Nanobody variants against a Desulfovibrionaceae HPt domain-containing protein

Target, an HPt domain-containing protein from Desulfovibrionaceae: MIFKDYADHFELDKALERFCGDKELLCEAIAIYKEEAKKHLAIIETLLQTGDLQKASLHAHTLKGESGAVGAKAAQFASDKLEKATKNNELKSSQELYKKVIEEANLAFKVLPETVEQI

Starting nanobody, numbered sequentially along the chain: QGQLVESGGGLVQPGGSLRLSCADAGSTEGKFVKGWYRQAPGKERELVARISPRGLIAYADFVKGRFTISRDNAKSTLYLQMNSLKPEDTAMYYCAKQDFTSPGTGLAYWGQGTRVTVSA

Predicted complex (target, then binder):
Amino acid sequence: MIFKDYADHFELDKALERFCGDKELLCEAIAIYKEEAKKHLAIIETLLQTGDLQKASLHAHTLKGESGAVGAKAAQFASDKLEKATKNNELKSSQELYKKVIEEANLAFKVLPETVEQI
Amino acid sequence: QGQLVESGGGLVQPGGSLRLSCADAGSTEGKFVKGWYRQAPGKERELVARISPRGLIAYADFVKGRFTISRDNAKSTLYLQMNSLKPEDTAMYYCAKQDFTSPGTGLAYWGQGTRVTVSA
Repeated sequence: MIFKDYADHFELDKALERFCGDKELLCEAIAIYKEEAKKHLAIIETLLQTGDLQKASLHAHTLKGESGAVGAKAAQFASDKLEKATKNNELKSSQELYKKVIEEANLAFKVLPETVEQI
Repeated sequence: QGQLVESGGGLVQPGGSLRLSCADAGSTEGKFVKGWYRQAPGKERELVARISPRGLIAYADFVKGRFTISRDNAKSTLYLQMNSLKPEDTAMYYCAKQDFTSPGTGLAYWGQGTRVTVSA
């Protein structure tokens, strides 16, 4: 039900292919992603509040790469848009895009598998 | 990014032992899967052993308990203890690492290799 409604937000089969079929590695990558992405999201929020969009762009770039690695395609796409807006110093757009990034990241934290069996 | 230098290869008799080392002089940022690969003449490069950032270890089936991968994070060094060596273990051995938690996810860094020859 919830996963079926959001299946096109993810590409876990392609993520597994990048790990050469190693499900244990993918599960570890997902666990690390959940921890690291939360840190970057918190930092981006603070940087947007203080207007430091160039530093926010660096964290959005990292979040894009991390999301792509675990197959969080929608989070990756949202992070790419945020990276571009922050790099261009578009504060209002960046704040709006950050809301989308949070939404997609939280979905990824909820939906991405936690065990090899769920892959 | 990182630069990897292997050492410890050499000529050894069947049944002998070698310990390979891989010094990682590069960046310590990010999370890396580190591993040993080998390539015998005329064959494709194949995984020998790898260790994840959280210490999850896997070995190729041909290892059958003869090799042990380990690391010393303080020295940024990866090891492969090779025991009960067989002639079929003769190959160039490579150290590699891949960052999957930071910018450049999917990038792999390789050493130049160290030769292991197992011969009577």

All structures and binding outcomes described here were computed rather than measured.

1. The CDR2 mutation p.Arg54Ser was predicted to destabilize the complex relative to the starting nanobody, which remained the template. Arg54 had lain against target Glu28, made a backbone hydrogen bond to it, and formed a salt bridge with target Glu35. The variant could not be placed reliably, so it is only an inference that this template needed arginine's reach or charge.

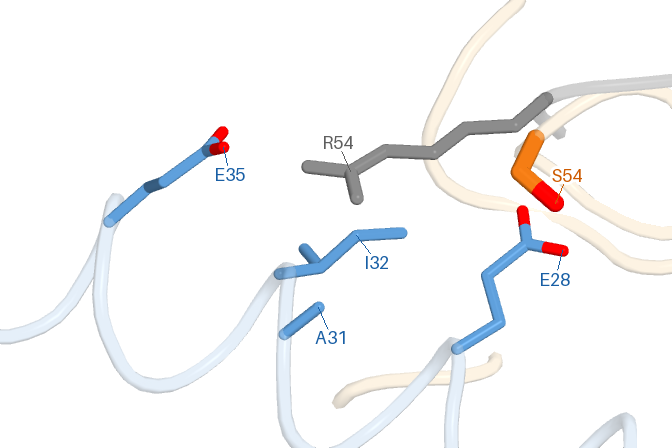
p.Arg54Ser overlaid on the template's pose, with the old side chain gray, the new one orange, and target Glu28, Ala31, Ile32 and Glu35 blue. The close-ups each come from a single predicted structure, whose polar contacts are dashed; the description keeps to bonds found in a majority of the models.

2. At the same position, p.Arg54Asn was expected to give a weaker binder and was dropped. Asparagine is short and neutral and cannot form the salt bridge to target Glu35. That may have mattered in this template, but no dependable model of the complex was obtained.

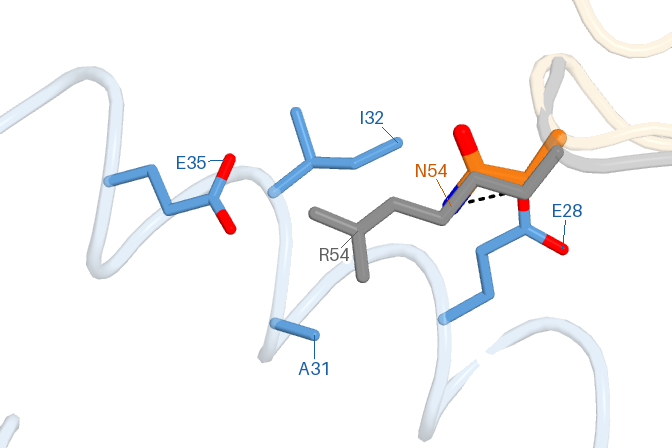
p.Arg54Asn beside target Glu28, Ala31, Ile32 and Glu35.

3. In CDR1, p.Val33Ile was predicted to destabilize the complex. Val33 had rested on target Leu25. Isoleucine's extra carbon may have crowded that spot, although the variant's binding geometry was too uncertain to tell. Valine was retained.

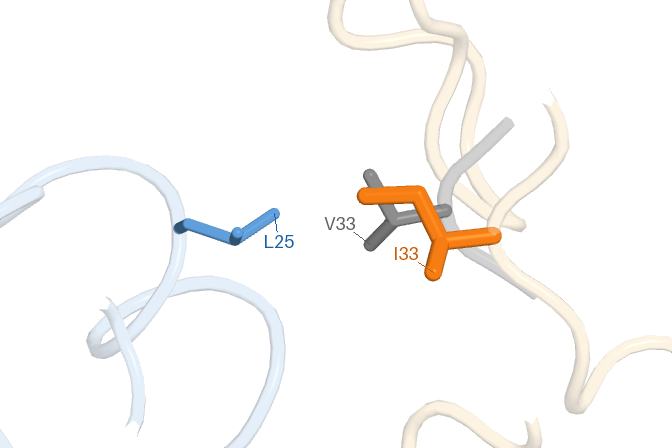
p.Val33Ile next to target Leu25.

4. The CDR3 variant p.Phe100Ile was expected to be a stronger binder and became the template. Phe100 had contacted target Phe19, Glu28, Ala29 and Ile32. Isoleucine kept the first three and exchanged Ile32 for Leu25. A branched aliphatic side chain probably fitted this largely nonpolar helical surface better than a broad, flat ring.

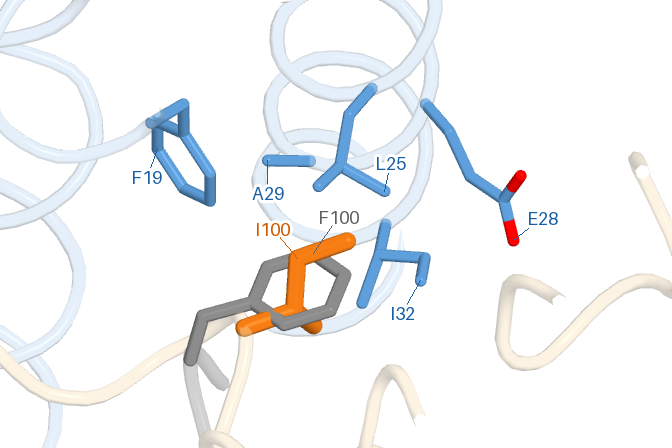
p.Phe100Ile among target Phe19, Leu25, Glu28, Ala29 and Ile32.

5. With p.Ser102Tyr in CDR3, predicted stability was about the same, and the template stood. Ser102 had only grazed target Ala69, and tyrosine found no consistent partner. Elsewhere, binder Pro103 gained contact with target Arg18, while binder Lys31 lost contact with target Glu36.

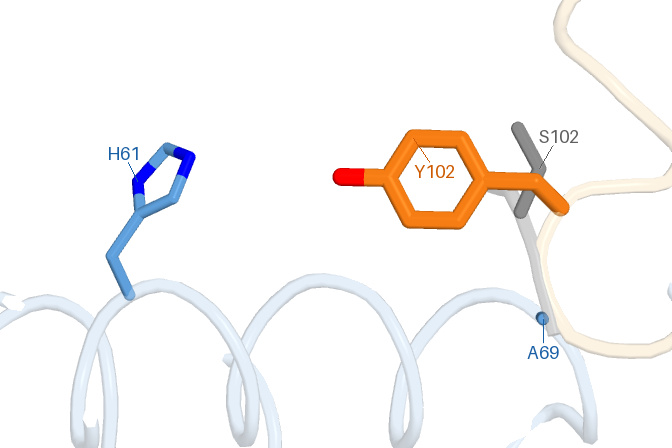
p.Ser102Tyr with target His61 and Ala69.

6. Also in CDR3, p.Thr105Trp was expected to bind about as well as the template and was not kept. Threonine had scarcely reached target Arg18. Tryptophan hydrogen-bonded to that residue's backbone and lay against target Arg18, Phe19 and Leu25. The contacts do not explain why this brought no gain.

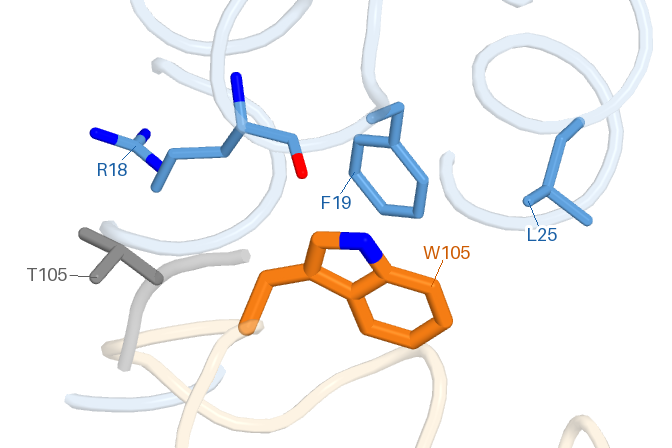
p.Thr105Trp near target Arg18, Phe19 and Leu25.

7. Repeated on the Ile100 template, p.Arg54Asn was predicted to leave stability essentially unchanged. The salt bridge to target Glu35 disappeared, but asparagine kept the packing and backbone hydrogen bond with target Glu28 and added another hydrogen bond to it. Binder Lys31 traded target Glu36 for Ile32, which binder Pro53 no longer touched. The contrast with variant 2 suggests that Ile100 made the interface less dependent on Arg54. Arginine stayed in the template.

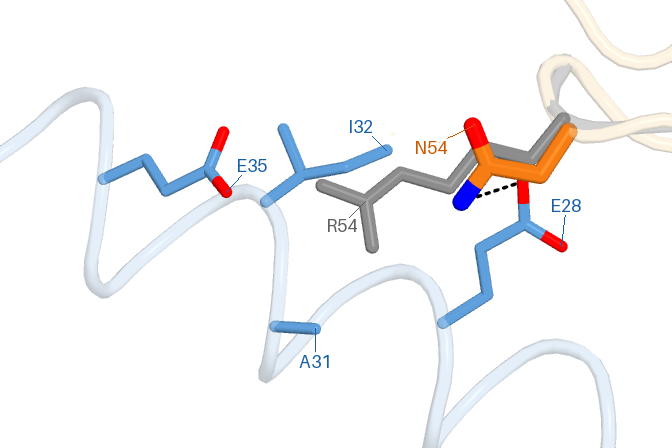
p.Arg54Asn with target Glu28, Ala31, Ile32 and Glu35.

8. The variant p.Ser102Phe was expected to be a comparable binder and was set aside. Like tyrosine, phenylalanine replaced serine's marginal contact with target Ala69 with nothing lasting, and binder Lys31 again lost target Glu36. This position seemed to offer an aromatic ring little surface to cover.

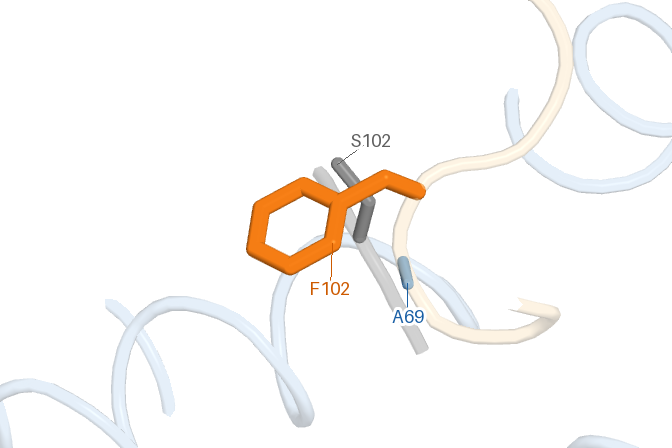
p.Ser102Phe near target Ala69.

9. In CDR3, p.Gly104Ala was predicted neither to stabilize nor to destabilize the complex appreciably. Both residues merely brushed target Arg18, so the added methyl group appeared to be tolerated without contributing. Glycine was retained.

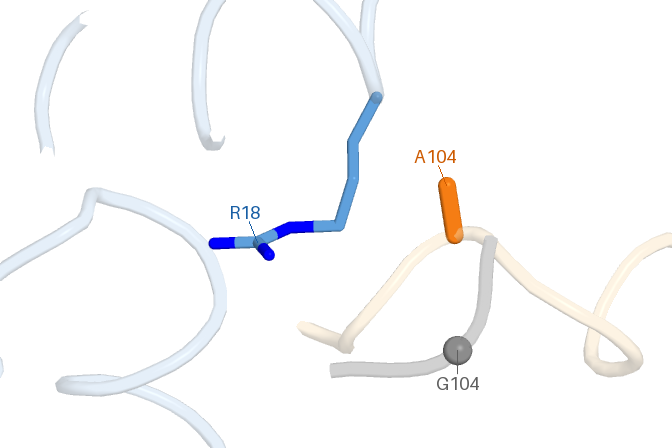
p.Gly104Ala beside target Arg18.

10. The CDR2 variant p.Arg50His was expected to be a much weaker binder and was discarded. Arg50 had formed a salt bridge with Asp22, in a loop of the target. Histidine is shorter and mostly uncharged at neutral pH, so loss of that pairing is a likely cause, though no trustworthy pose was available to confirm it.

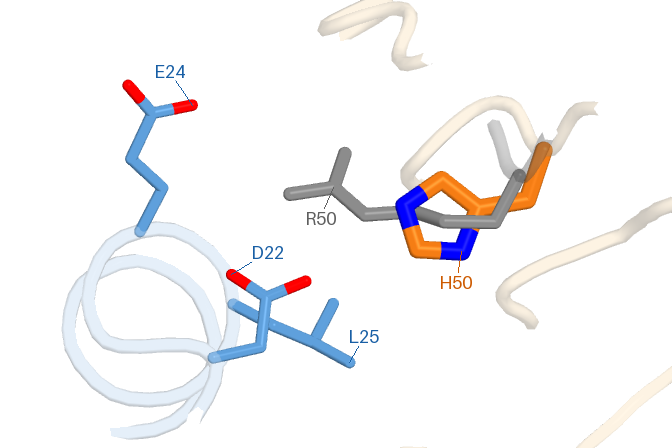
p.Arg50His with target Asp22, Glu24 and Leu25.

11. The mutation p.Ile100Gly was predicted to destabilize the complex severely, and isoleucine stayed. Glycine has no side chain to replace the packing against target Phe19, Leu25, Glu28 and Ala29, and it may also have loosened CDR3. Both explanations are inferences, since the variant's placement was unresolved.

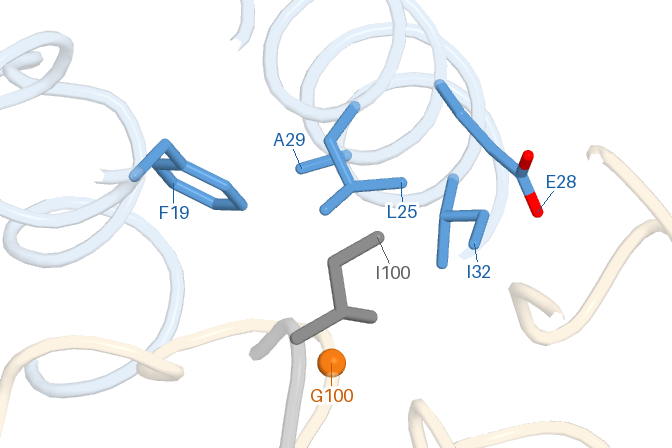
p.Ile100Gly among target Phe19, Leu25, Glu28, Ala29 and Ile32.

12. The double variant p.Pro53Lys/p.Ile100Tyr was expected to be a weaker binder, and neither mutation was kept. In CDR2, Pro53 had rested on target Ile32, whereas lysine only skimmed target Glu28. Tyr100 retained target Phe19, Leu25 and Ala29, added Ile32, and hydrogen-bonded to Glu28. Losing proline's packing and rigidity, returning a ring to position 100, or both could have been responsible.

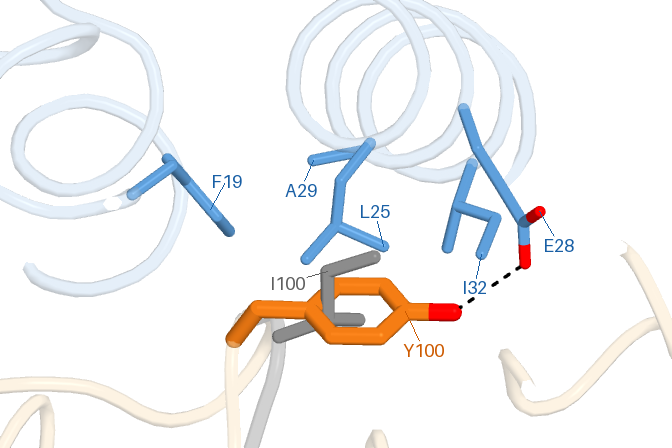
p.Ile100Tyr among target Phe19, Leu25, Glu28, Ala29 and Ile32.

13. With p.Arg50Val, the complex was predicted to be greatly destabilized, so the template was unchanged. Small, nonpolar valine cannot pair with target Asp22. No reliable structure emerged, but together with the histidine result this pointed to a need for a long, positively charged side chain at binder position 50.

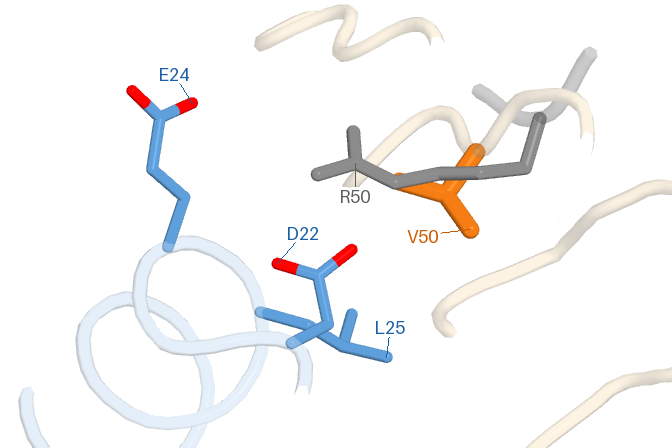
p.Arg50Val with target Asp22, Glu24 and Leu25.

14. The CDR3 variant p.Thr101Phe was expected to be a much stronger binder and became the template. Threonine had contacted only target Glu66. Phenylalanine kept that contact and extended to target Ala29, Ile32, Tyr33, Ala69 and Val70, probably filling a hydrophobic hollow between helices that threonine was too small and polar to occupy. Binder Pro103 also gained target Arg18, and binder Lys31 lost target Glu36.

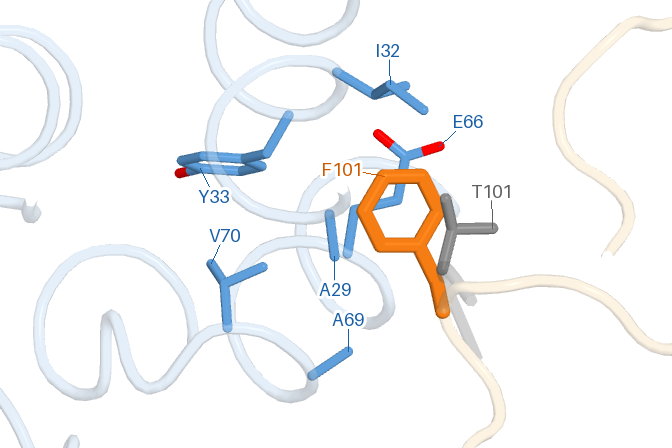
p.Thr101Phe among target Ala29, Ile32, Tyr33, Glu66, Ala69 and Val70.

15. Together, p.Lys31His/p.Pro103Phe were predicted to stabilize the complex, and both entered the template. In CDR1, Lys31 had by now formed a salt bridge with target Glu66; histidine instead lay against target Ile32 and Glu36 and hydrogen-bonded to the latter. In CDR3, Pro103 had touched target Arg18 and Phe19, while phenylalanine covered the more hydrophobic pair Phe19 and Leu25. Binder Ile100 gained target Phe19 and lost Leu25, and binder Phe101 lost target Ala29. Neither mutation was tested alone, so the gain could not be assigned to either.

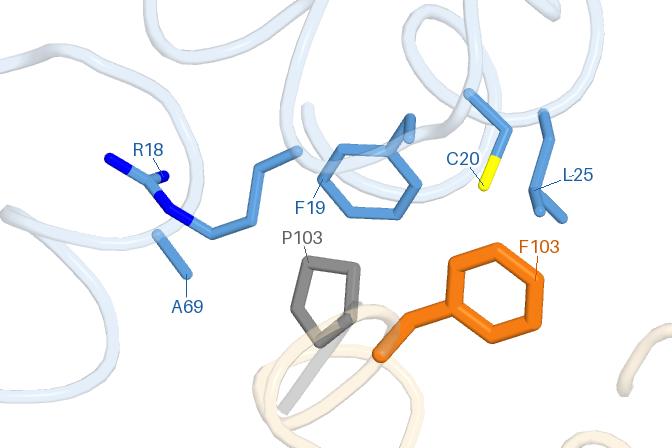
p.Pro103Phe with target Arg18, Phe19, Cys20, Leu25 and Ala69.

16. The variant p.His31Phe was expected to bind much like the template, which kept histidine. Phenylalanine preserved the packing against target Ile32 and Glu36 but could not make the hydrogen bond to Glu36. That bond therefore seemed dispensable when another ring covered the same surface.

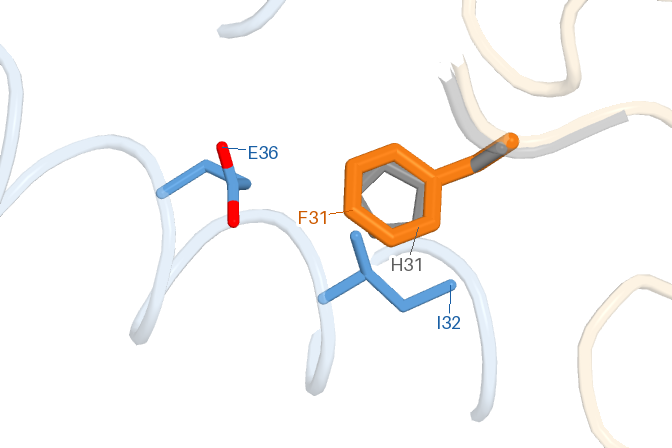
p.His31Phe beside target Ile32 and Glu36.

17. The pair p.Ser52Arg/p.Phe103Glu was predicted to destabilize the complex sharply and was rejected. In CDR2, serine's hydrogen bond to target Glu28 gave way to an arginine salt bridge with target Asp22 and packing against Leu25 and Glu28. Glu103 gave up target Phe19 and Leu25 and hardly reached Arg18. Binder His31 also lost its hydrogen bond to target Glu36, and binder Phe101 lost target Val70. Replacing a ring with a charge at a nonpolar patch was a plausible cause, but the two mutations were not separated.

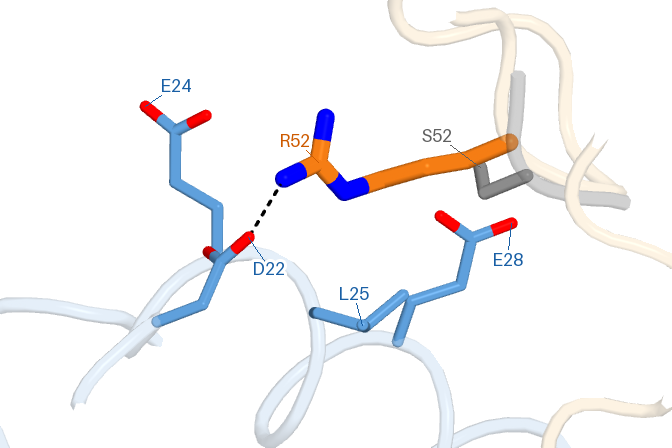
p.Ser52Arg with target Asp22, Glu24, Leu25 and Glu28.

18. For p.Arg54Tyr, little change in stability was predicted, and arginine was retained. Tyrosine kept the backbone hydrogen bond and packing with target Glu28, and replaced the salt bridge to target Glu35 with packing against Ile32. Binder Ile100 also reached target Ile32. The added nonpolar contact may have offset the lost charge pair, or, as variant 7 suggested, that pair may no longer have mattered much.

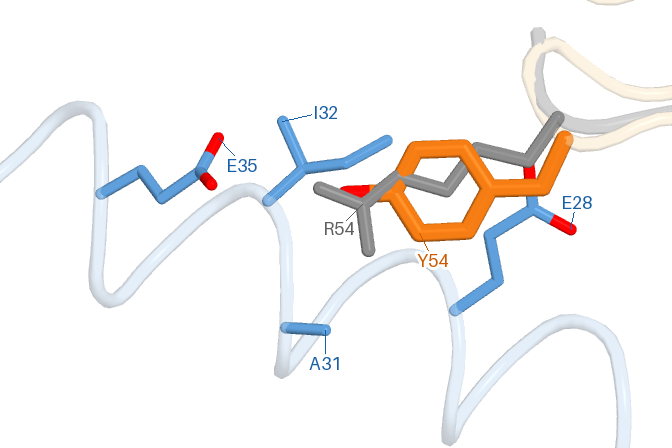
p.Arg54Tyr beside target Glu28, Ala31, Ile32 and Glu35.

19. The variant p.Ile100His was expected to be a weaker binder and was not adopted. In this template, isoleucine contacted target Phe19 and Ala29. Histidine kept both, added target Leu25 and Glu28, and hydrogen-bonded to the Leu25 backbone. Despite these wider contacts, a polar ring apparently suited the site less well than an aliphatic side chain.

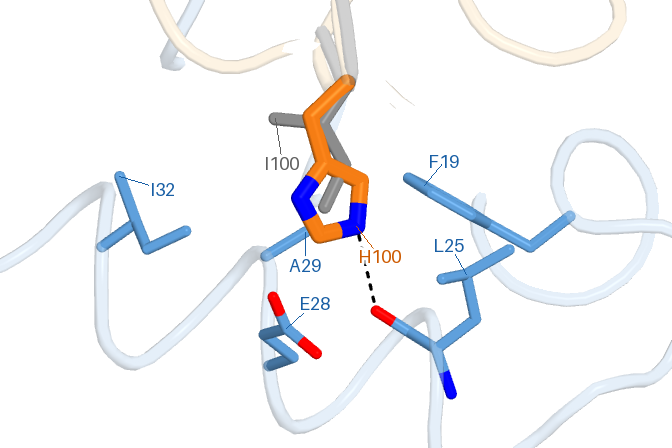
p.Ile100His among target Phe19, Leu25, Glu28, Ala29 and Ile32.

The best design overall was variant 15, carrying p.Lys31His/p.Phe100Ile/p.Thr101Phe/p.Pro103Phe. It was expected to be a much stronger binder than the starting nanobody, and its interface was modelled with confidence.

Final nanobody: QGQLVESGGGLVQPGGSLRLSCADAGSTEGHFVKGWYRQAPGKERELVARISPRGLIAYADFVKGRFTISRDNAKSTLYLQMNSLKPEDTAMYYCAKQDIFSFGTGLAYWGQGTRVTVSA

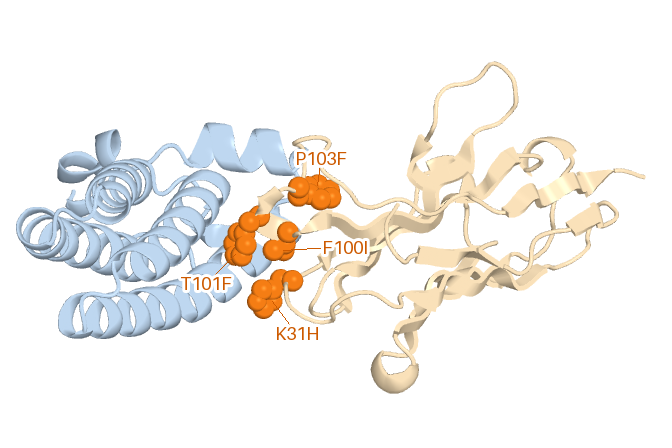
The whole final complex, with the target pale blue, the binder pale orange, and side chains that differ from the start as orange spheres.

Against this target, the predictions favored a hydrophobic CDR3 supported by polar contacts from CDR2. Binder Phe101, set against target Ile32, Tyr33, Glu66, Ala69 and Val70, gave the largest predicted gain. At binder position 100, facing target Phe19 and Ala29, isoleucine was preferred to phenylalanine, histidine or glycine. Binder His31, over target Ile32 and Glu36, and binder Phe103, over target Phe19 and Leu25, were favored as a pair, with phenylalanine serving about equally at 31. In CDR2, the predictions called for arginine at 50 opposite target Asp22. Binder Ser52 and Arg54 hydrogen-bonded to target Glu28, although position 54 accepted asparagine or tyrosine in templates carrying Ile100.

The predictions argued most strongly against replacing binder Arg50, removing the side chain at 100, and combining arginine at 52 with glutamate at 103. They also disfavored isoleucine at binder position 33 and lysine at 53 combined with tyrosine at 100. Extra bulk at binder positions 102, 104 and 105 brought no predicted benefit, even where it added contacts.